Researcher: The target is a growth inhibitor from Halobacteria, possibly just one domain of it: MRDERCDVVIAVDPFRGDSSGRPFLIVGSEETPFHGEQYIALSLTTRTWYDERLPLNEGDWDDGGAPRSSSIMPWSVNSIDADLIERYQGRLGTDVVDEATTRLVEYVGPD

The starting design is an antibody Fv: VH: QVQLVQSGAEVKKPGASVKVSCKAFGYTFIGEIAHWVRQAPGQGLEWVGWIIIVYRTTNYAQKFQGRVTMTRDTSISTAYMELSRLRSDDTAVYYCARTSIYDVDDAIWGQGTMVTVSS VL: DIQMTQSPSSVSASVGDRVTIACRASESIEYELNWYQQRPGKAPQLLIYAADYLQSGVPSRFSGSGSGTDFTLTINSLQPEDFATYYCQQDYSSRETFGGGTKLEIK

A model of the two together, with the target as the first chain:
Amino acid sequence: MRDERCDVVIAVDPFRGDSSGRPFLIVGSEETPFHGEQYIALSLTTRTWYDERLPLNEGDWDDGGAPRSSSIMPWSVNSIDADLIERYQGRLGTDVVDEATTRLVEYVGPD
Amino acid sequence: QVQLVQSGAEVKKPGASVKVSCKAFGYTFIGEIAHWVRQAPGQGLEWVGWIIIVYRTTNYAQKFQGRVTMTRDTSISTAYMELSRLRSDDTAVYYCARTSIYDVDDAIWGQGTMVTVSS
Amino acid sequence: DIQMTQSPSSVSASVGDRVTIACRASESIEYELNWYQQRPGKAPQLLIYAADYLQSGVPSRFSGSGSGTDFTLTINSLQPEDFATYYCQQDYSSRETFGGGTKLEIK
Repeated sequence: MRDERCDVVIAVDPFRGDSSGRPFLIVGSEETPFHGEQYIALSLTTRTWYDERLPLNEGDWDDGGAPRSSSIMPWSVNSIDADLIERYQGRLGTDVVDEATTRLVEYVGPD
Repeated sequence: QVQLVQSGAEVKKPGASVKVSCKAFGYTFIGEIAHWVRQAPGQGLEWVGWIIIVYRTTNYAQKFQGRVTMTRDTSISTAYMELSRLRSDDTAVYYCARTSIYDVDDAIWGQGTMVTVSS
Repeated sequence: DIQMTQSPSSVSASVGDRVTIACRASESIEYELNWYQQRPGKAPQLLIYAADYLQSGVPSRFSGSGSGTDFTLTINSLQPEDFATYYCQQDYSSRETFGGGTKLEIK
């Protein structure tokens, strides 16, 4: 099964390597070069004290969900290797993913 | 597997400074928060502060503002806590602990470093 | 900063007893309350996070409950290895704080 924009997947964390997999939100479209082999993704967090986080409500999930209340980290961009995806966790609605992506675009430009 | 090894015990005089190190063994060090917690003899745990390794951002307990500095050297996977203008009531075991930048449930603790401040 | 008040400061109990330890926050911390166990001469170890989630490898006789300002750690059927000091800690705020600790002693 190929993963898509708005999917939340459990994948090996590029920052910690040999740890258990963690949730990442796929934000890259099918037009991304090498889509299906690598994905542009944002990290999720359960920490409540990042002011810049985008909190998720239960209603933001179109499918599945997280075991704990979670937030998107729009500044925490990753290239996720498809081979390191362990499983599908759920799918977020397009409204919250578009908001997360808008915040990311504001951080990277253009000016 | 990540393990944290702290520098050895220190004996200091009042007014001096101490720098405690906390070296991580494992894959990457960058995606973590290094927390520092101290415990005076016979007393409870006291949060000193943390450093978010990737962002180099620090946050210190109010009582340590102006006396503590937390740094890191990613080339040797080591976090540091330096406490200046030492007083006898700074005598404590100083622990480092690591969590991910995402969650708390993976916390790993160092063995502790005894810092003794006496004249 | 958010202040954490633990009670009691010490408990004397026997193997097999049920022990309850309370932790109160000076303001709401929602569910962001952790419990640590510290054996003499050892570093603290995480037992429970987010009020009631058991850390991997922690026996099921430990449980946590509460939200907002009032939280409880319960140890059912106390075992010899449970005699230690227990700390609550909030990480709702970026300025984390610990409770004063509860020393659990053998009767």

How does it sit?

Modeller: The structures here come from a model, and the effects on binding are predicted from them rather than measured. H: and L: mark the antibody's heavy and light chains, target residues have no prefix, and numbering is sequential along each chain.

CDR-H3 is central. H:Tyr102 nestles among Asp13, Arg22, Ser43 and Met73 while its backbone hydrogen-bonds to Thr45, Thr46 and Arg47. H:Ile33, H:Trp50 and L:Ser94 gather around Trp49. Acidic side chains meet the target's arginines: H:Glu32 and H:Asp106 at Arg16, H:Asp103 at Arg22, and L:Glu32 at Arg68. This design is the reference until a candidate outperforms it.

Researcher: What happens with H:Tyr102 to Leu and L:Ser93 to His?

Modeller: The candidate is a poorer predicted binder. Leucine still touches Arg22 and Met73 but loses Asp13, Ser43 and the backbone bonds to Thr46 and Arg47. Position L:93, in CDR-L3, only grazes Trp49 either way. Losing the aromatic ring seems the likelier cause, though neither mutation is isolated.

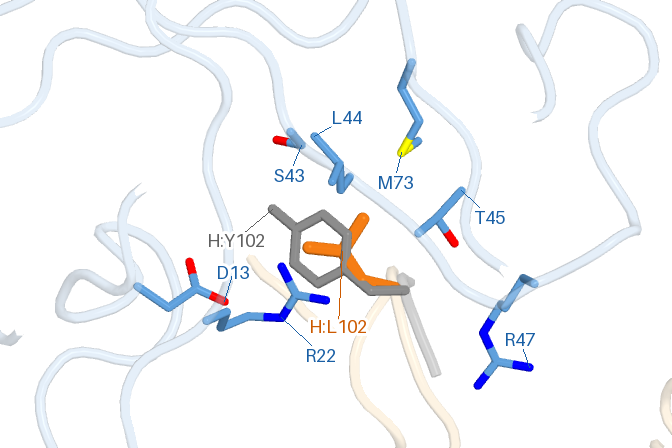
H:Tyr102 to Leu near Asp13, Arg22, Ser43 and Met73, with the old side chain gray, the new one orange and target residues blue. Here and below, any dashes link polar atoms that lie close in one sampled model; the text follows the consensus of the predictions, so the two can differ.

Researcher: And H:Ile33 to Tyr, in CDR-H1?

Modeller: It underperforms in silico. Tyrosine keeps isoleucine's contacts with Arg47 and Trp49 and adds a hydrogen bond to Tyr50, but the backbone of L:Asp91 loses its bond to Trp49. The larger ring may disturb how Trp49 sits between the chains.

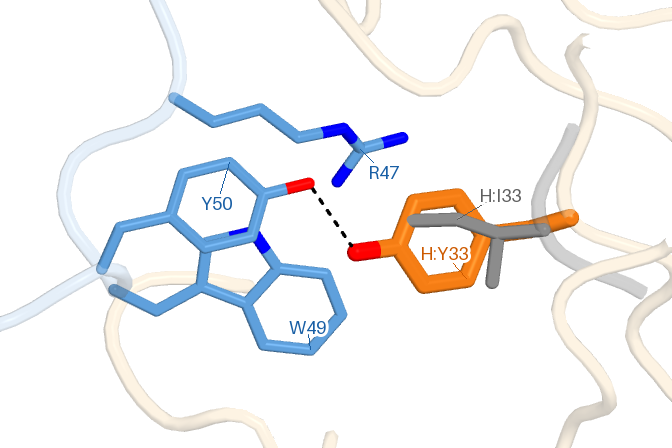
H:Ile33 to Tyr beside Arg47, Trp49 and Tyr50.

Researcher: What about L:Glu32 to Ser with L:Ala50 to Asp?

Modeller: Predicted stability is essentially unchanged. Serine in CDR-L1 gives up the Arg68 salt bridge and most contact with Thr48, while aspartate in CDR-L2 forms its own bridge to Arg68. One acid plausibly stands in for the other. Elsewhere, L:Asp91 gains a bridge to Arg47 and H:Asp106 loses its bridge to Arg16. The reference stays.

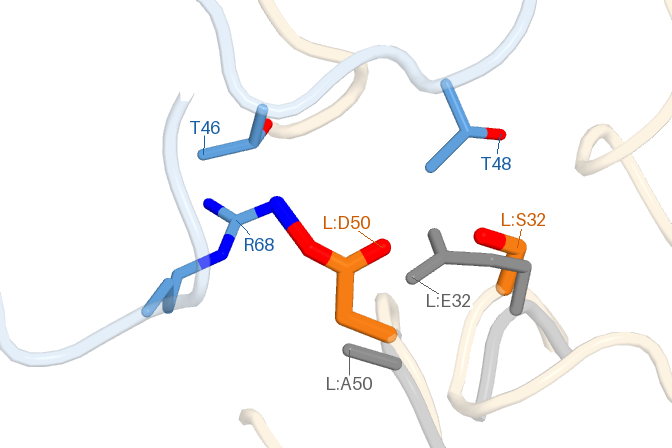
L:Glu32 to Ser and L:Ala50 to Asp, with Thr46, Thr48 and Arg68.

Researcher: How does L:Tyr53 to Phe fare?

Modeller: It is predicted to stabilize the complex, and the candidate becomes the reference. This CDR-L2 ring still rests against Arg68, though without its hydroxyl it cannot bond to the Pro67 backbone. Meanwhile H:Ile52 reaches Trp49, and H:Tyr102 gains a hydrogen bond to Asp13. The benefit may come from the wider interface settling differently.

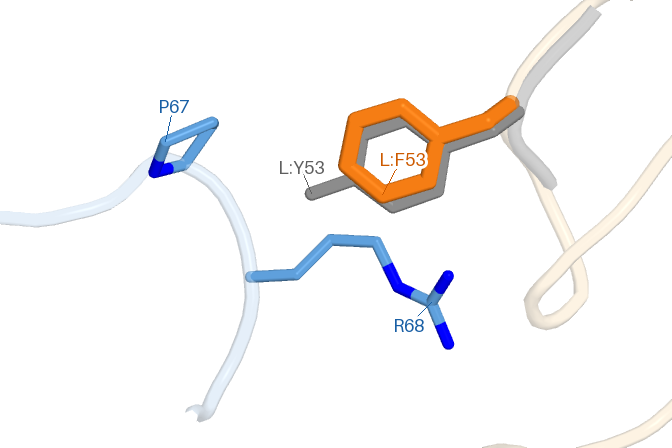
L:Tyr53 to Phe beside Pro67 and Arg68.

Researcher: On that background, H:Ile33 to Tyr with H:Ile101 to Val?

Modeller: That is a much poorer predicted binder. In the reference, H:Ile33 touches Arg47 and Trp49, while H:Ile101 in CDR-H3 touches Phe15 and bonds to Tyr50 through its backbone. The candidate cannot be placed reliably on the target, so its contacts are unknown.

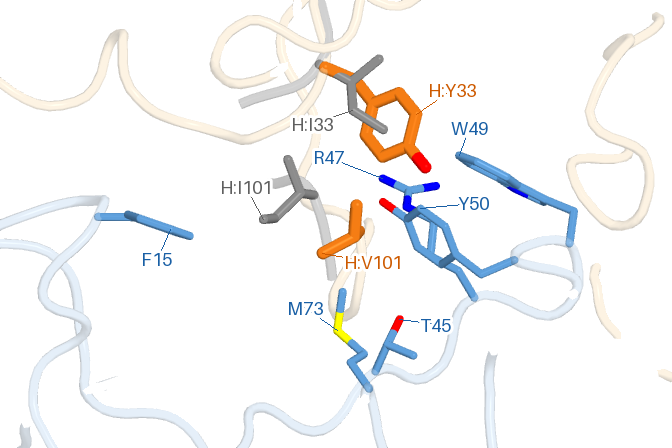
H:Ile101 to Val and H:Ile33 to Tyr laid onto the reference's pose, with Phe15, Arg47, Trp49 and Tyr50.

Researcher: And H:Ile33 to Tyr alone on this reference?

Modeller: It underperforms heavily in silico. Tyrosine hydrogen-bonds to Trp49 and Tyr50 but leaves Arg47. H:Ile52 also parts from Trp49, H:Ile101 parts from Phe15, and H:Tyr102 loses its Asp13 bond. New hydrogen bonds apparently do not repay the disturbed fit.

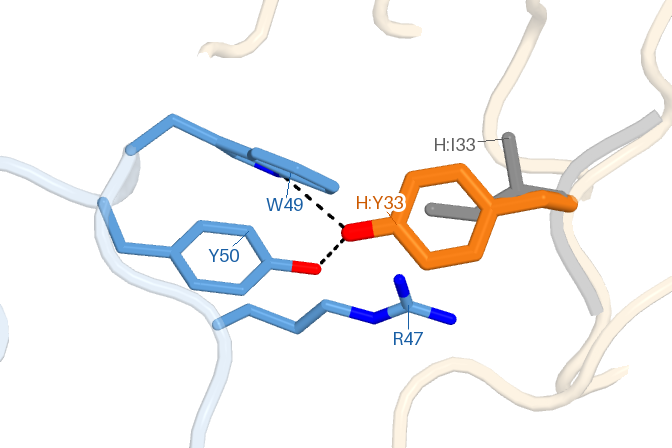
H:Ile33 to Tyr with Arg47, Trp49 and Tyr50.

Researcher: What does H:Asp103 to Thr do in CDR-H3?

Modeller: It is predicted to destabilize the complex. Threonine retains hydrogen bonds to Thr46 and Arg47 and adds one to Arg68, but the Arg22 salt bridge and the bond to the Thr46 backbone disappear. Among so many arginines, a neutral hydroxyl is probably a poor substitute for a negative charge.

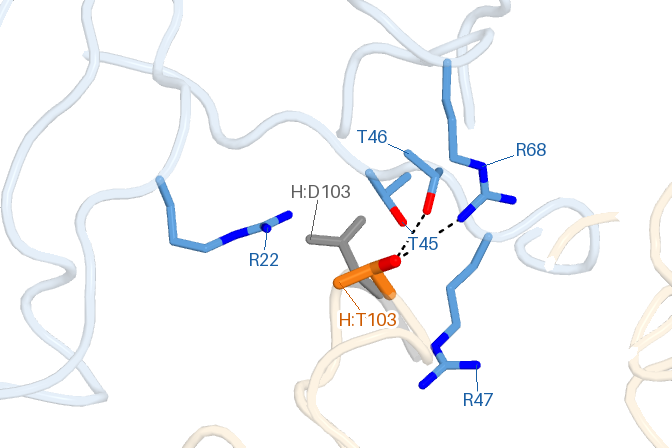
H:Asp103 to Thr among Arg22, Thr46, Arg47 and Arg68.

Researcher: And L:Glu32 to Arg?

Modeller: This candidate underperforms in silico. Arginine stays against Thr48 and bonds to the Thr46 backbone, but the Arg68 salt bridge goes, as does the bond from H:Tyr102 to Asp13. Charge repulsion with Arg68 is a likely cost, and this time no new acid compensates.

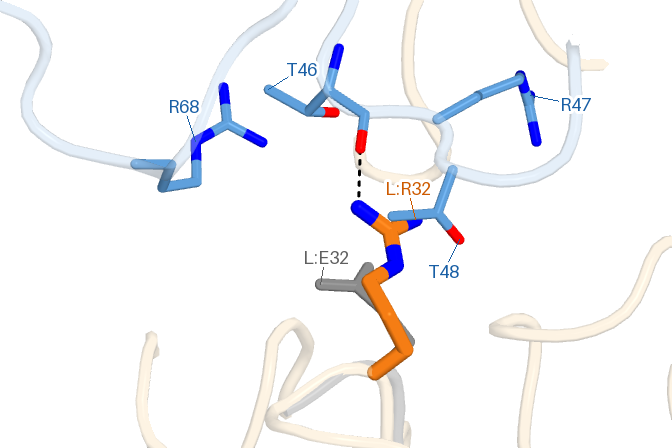
L:Glu32 to Arg near Thr46, Thr48 and Arg68.

Researcher: What about H:Phe29 to Ser with H:Val104 to Ser?

Modeller: The pair gives a better predicted binder, and both mutations join the reference. Position H:29, in CDR-H1, has no consistent target contact before or after. Position H:104, in CDR-H3, brushes Arg47 as valine, and both Arg47 and Arg68 as serine. Each trades a hydrophobic side chain for a small polar one, but the contacts do not explain the gain, and neither can be credited alone.

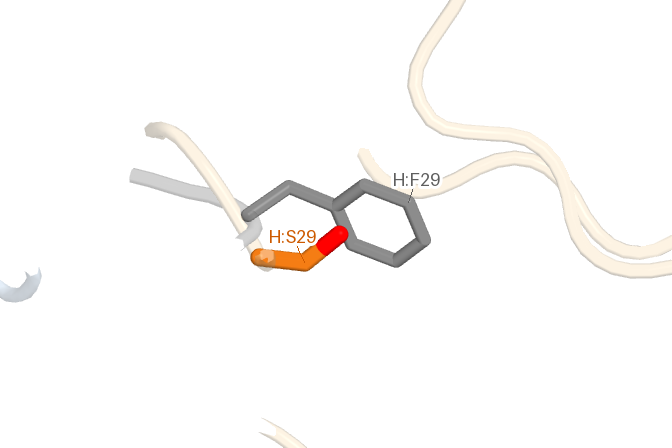
H:Phe29 to Ser, with no target residue close enough to draw.

Researcher: How about H:Ile33 to Tyr with L:Ser94 to Pro?

Modeller: Together they are predicted to destabilize the complex severely. Both original residues lie against Trp49, so its surroundings may be disrupted, but there is no dependable binding arrangement to inspect.

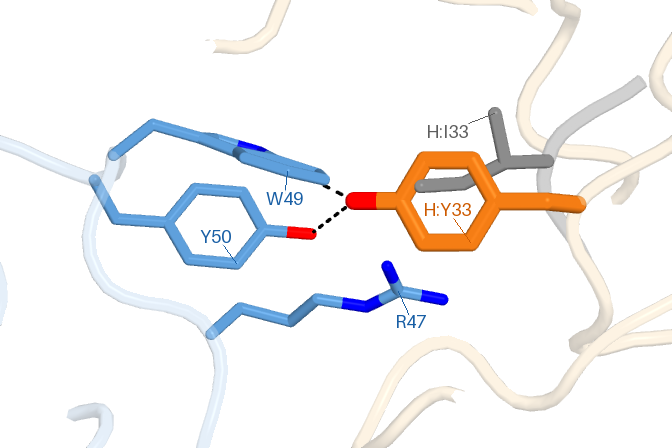
H:Ile33 to Tyr near Arg47, Trp49 and Tyr50.

Researcher: And H:Ile101 to Val with L:Ser94 to Pro?

Modeller: This is a far poorer predicted binder. Valine keeps the backbone bond to Tyr50 and adds one to Arg47, and proline still meets Trp49. The losses lie elsewhere: H:Ile30 leaves Phe15, and H:Tyr102 leaves Asp13. Small changes in loop shape may spread to other residues.

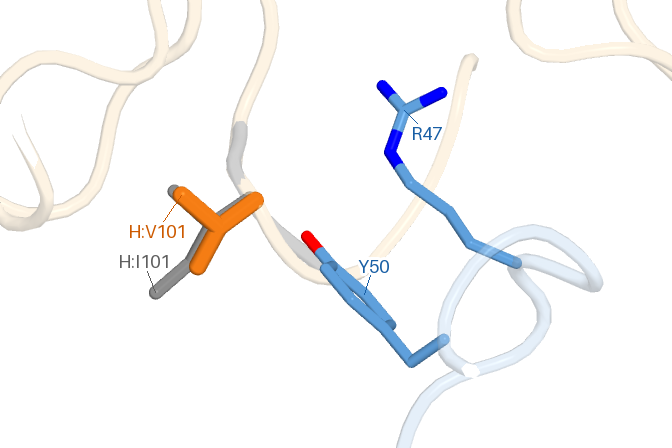
H:Ile101 to Val beside Arg47 and Tyr50.

Researcher: What comes of H:Ile33 to Tyr with L:Glu32 to His?

Modeller: It underperforms by a wide margin in silico. Tyrosine adds bonds to Trp49 and Tyr50, while histidine trades Thr48 and the Arg68 salt bridge for contact with Thr46. The antibody shifts on the target, moving H:Ile52 from Trp49 to Tyr50 and the backbone bond of H:Ile101 from Tyr50 to Thr45. Added bulk and lost charge could both contribute.

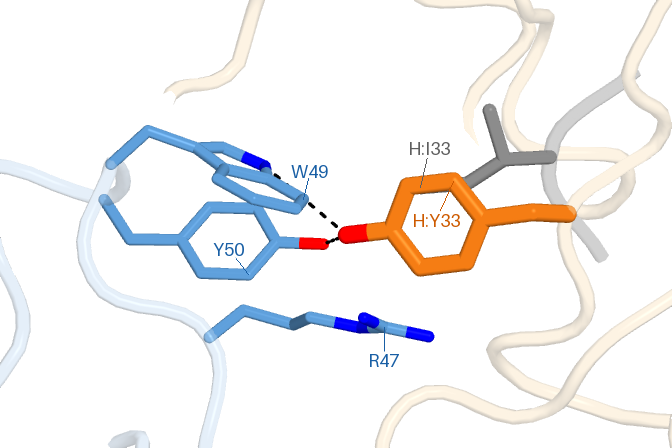
H:Ile33 to Tyr alongside Arg47, Trp49 and Tyr50.

Researcher: And L:Ser94 to Pro by itself?

Modeller: It is predicted to destabilize the complex. Both residues touch Trp49, so the contacts offer no explanation. Proline restricts the backbone and removes an amide hydrogen, which may not suit CDR-L3.

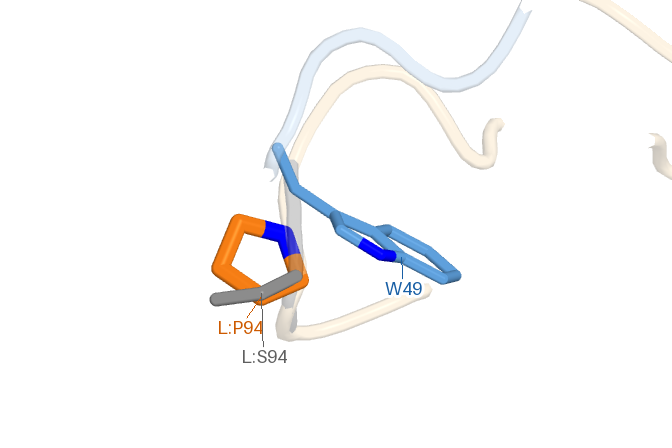
L:Ser94 to Pro beside Trp49.

Researcher: And H:Ile101 to Val by itself?

Modeller: It underperforms in silico. The backbone bond to Tyr50 survives, but neighbouring H:Tyr102 loses its hydrogen bond to Asp13. Isoleucine's extra carbon may help support CDR-H3. This mutation and L:Ser94 to Pro each carry a predicted cost, consistent with their larger combined loss.

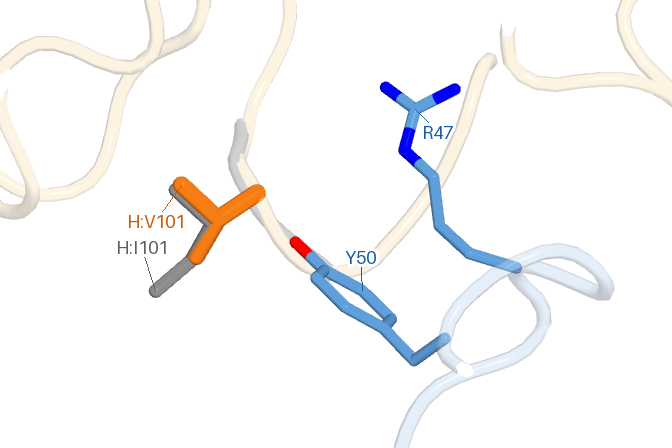
H:Ile101 to Val with Arg47 and Tyr50.

Researcher: What about H:Tyr102 to Phe with L:Phe53 to Tyr?

Modeller: It performs about equally in silico, so the reference stays. Phenylalanine loses Asp13 and gains Phe15, keeping Arg22, Ser43, Met73 and the backbone bonds. L:Tyr53 recovers its bond to Pro67. Set beside the leucine candidate, this suggests that the ring at H:102 matters more than its hydroxyl, although the paired mutations could mask each other.

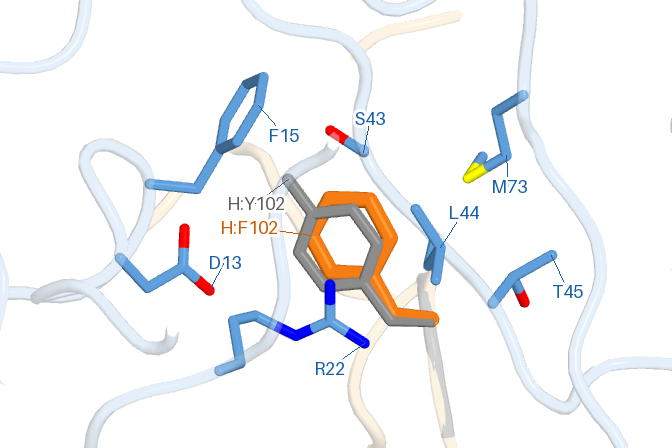
H:Tyr102 to Phe among Asp13, Phe15, Arg22, Ser43 and Met73.

Researcher: How do H:Ser100 to Ala and L:Ser93 to Arg fare?

Modeller: They make a much poorer predicted binder. Alanine in CDR-H3 keeps the backbone bond to Arg47 but loses serine's contact with Arg16, and L:93 still only skims Trp49. H:Ile52 leaves Trp49, and H:Tyr102 switches its hydrogen bond from Asp13 to Ser43. The lost hydroxyl or the added positive charge near an arginine-rich surface could be responsible.

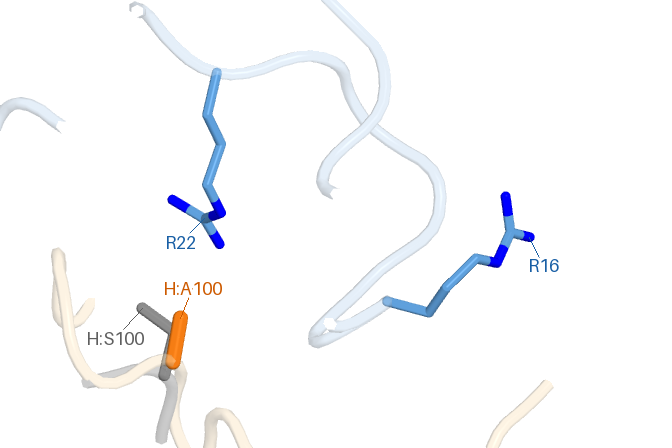
H:Ser100 to Ala near Arg16 and Arg22.

Researcher: And H:Ile33 to Tyr alone on the current reference?

Modeller: It is predicted to destabilize the complex greatly. Isoleucine sits against Arg47 and Trp49, whereas the tyrosine candidate has no trustworthy placement. Excess bulk remains a reasonable inference, since every candidate with this mutation underperforms.

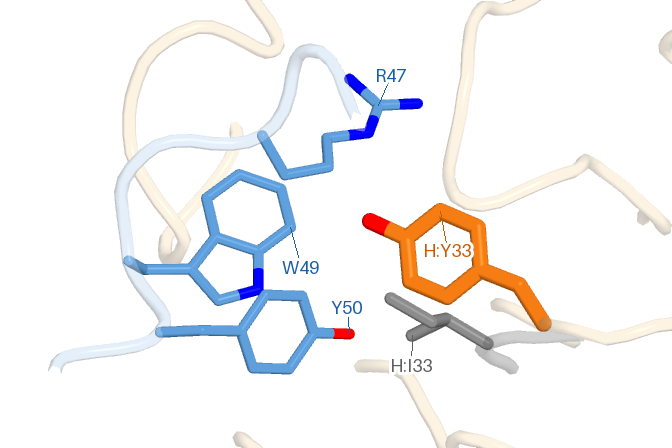
H:Ile33 to Tyr next to Arg47, Trp49 and Tyr50.

Researcher: Which design comes out best overall?

Modeller: The one carrying L:Tyr53 to Phe, H:Phe29 to Ser and H:Val104 to Ser. It is a far better predicted binder than the start, and its interface is modelled with confidence.

Its sequence is: VH: QVQLVQSGAEVKKPGASVKVSCKAFGYTSIGEIAHWVRQAPGQGLEWVGWIIIVYRTTNYAQKFQGRVTMTRDTSISTAYMELSRLRSDDTAVYYCARTSIYDSDDAIWGQGTMVTVSS VL: DIQMTQSPSSVSASVGDRVTIACRASESIEYELNWYQQRPGKAPQLLIYAADFLQSGVPSRFSGSGSGTDFTLTINSLQPEDFATYYCQQDYSSRETFGGGTKLEIK

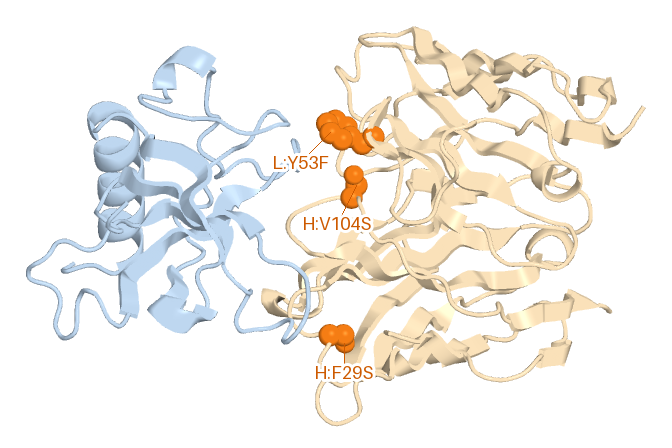
The whole final complex, with the target pale blue, the binder pale orange and the side chains that differ from the start as orange spheres.

Researcher: What does this target want from a binder?

Modeller: The predictions favor a CDR-H3 whose backbone bonds along Thr45 to Arg47, with an aromatic ring at H:102, isoleucine over valine at H:101, and aspartate at H:103 facing Arg22. They favor an acid near Arg68, supplied by L:Glu32 or perhaps from L:50, with phenylalanine nearby at L:53. H:Glu32 and L:Asp91 pair with Arg16 and Arg47, though neither is varied here. Around Trp49, the favored arrangement has H:Ile33 and L:Ser94 alongside H:Trp50 and H:Ile52. Serines at H:29 and H:104 are favored as a pair.

The predictions argue against tyrosine at H:33, proline at L:94, arginine at L:32, and alanine at H:100 combined with arginine at L:93. They generally favor preserving the close fit and charge pairing over adding hydrogen bonds at their expense.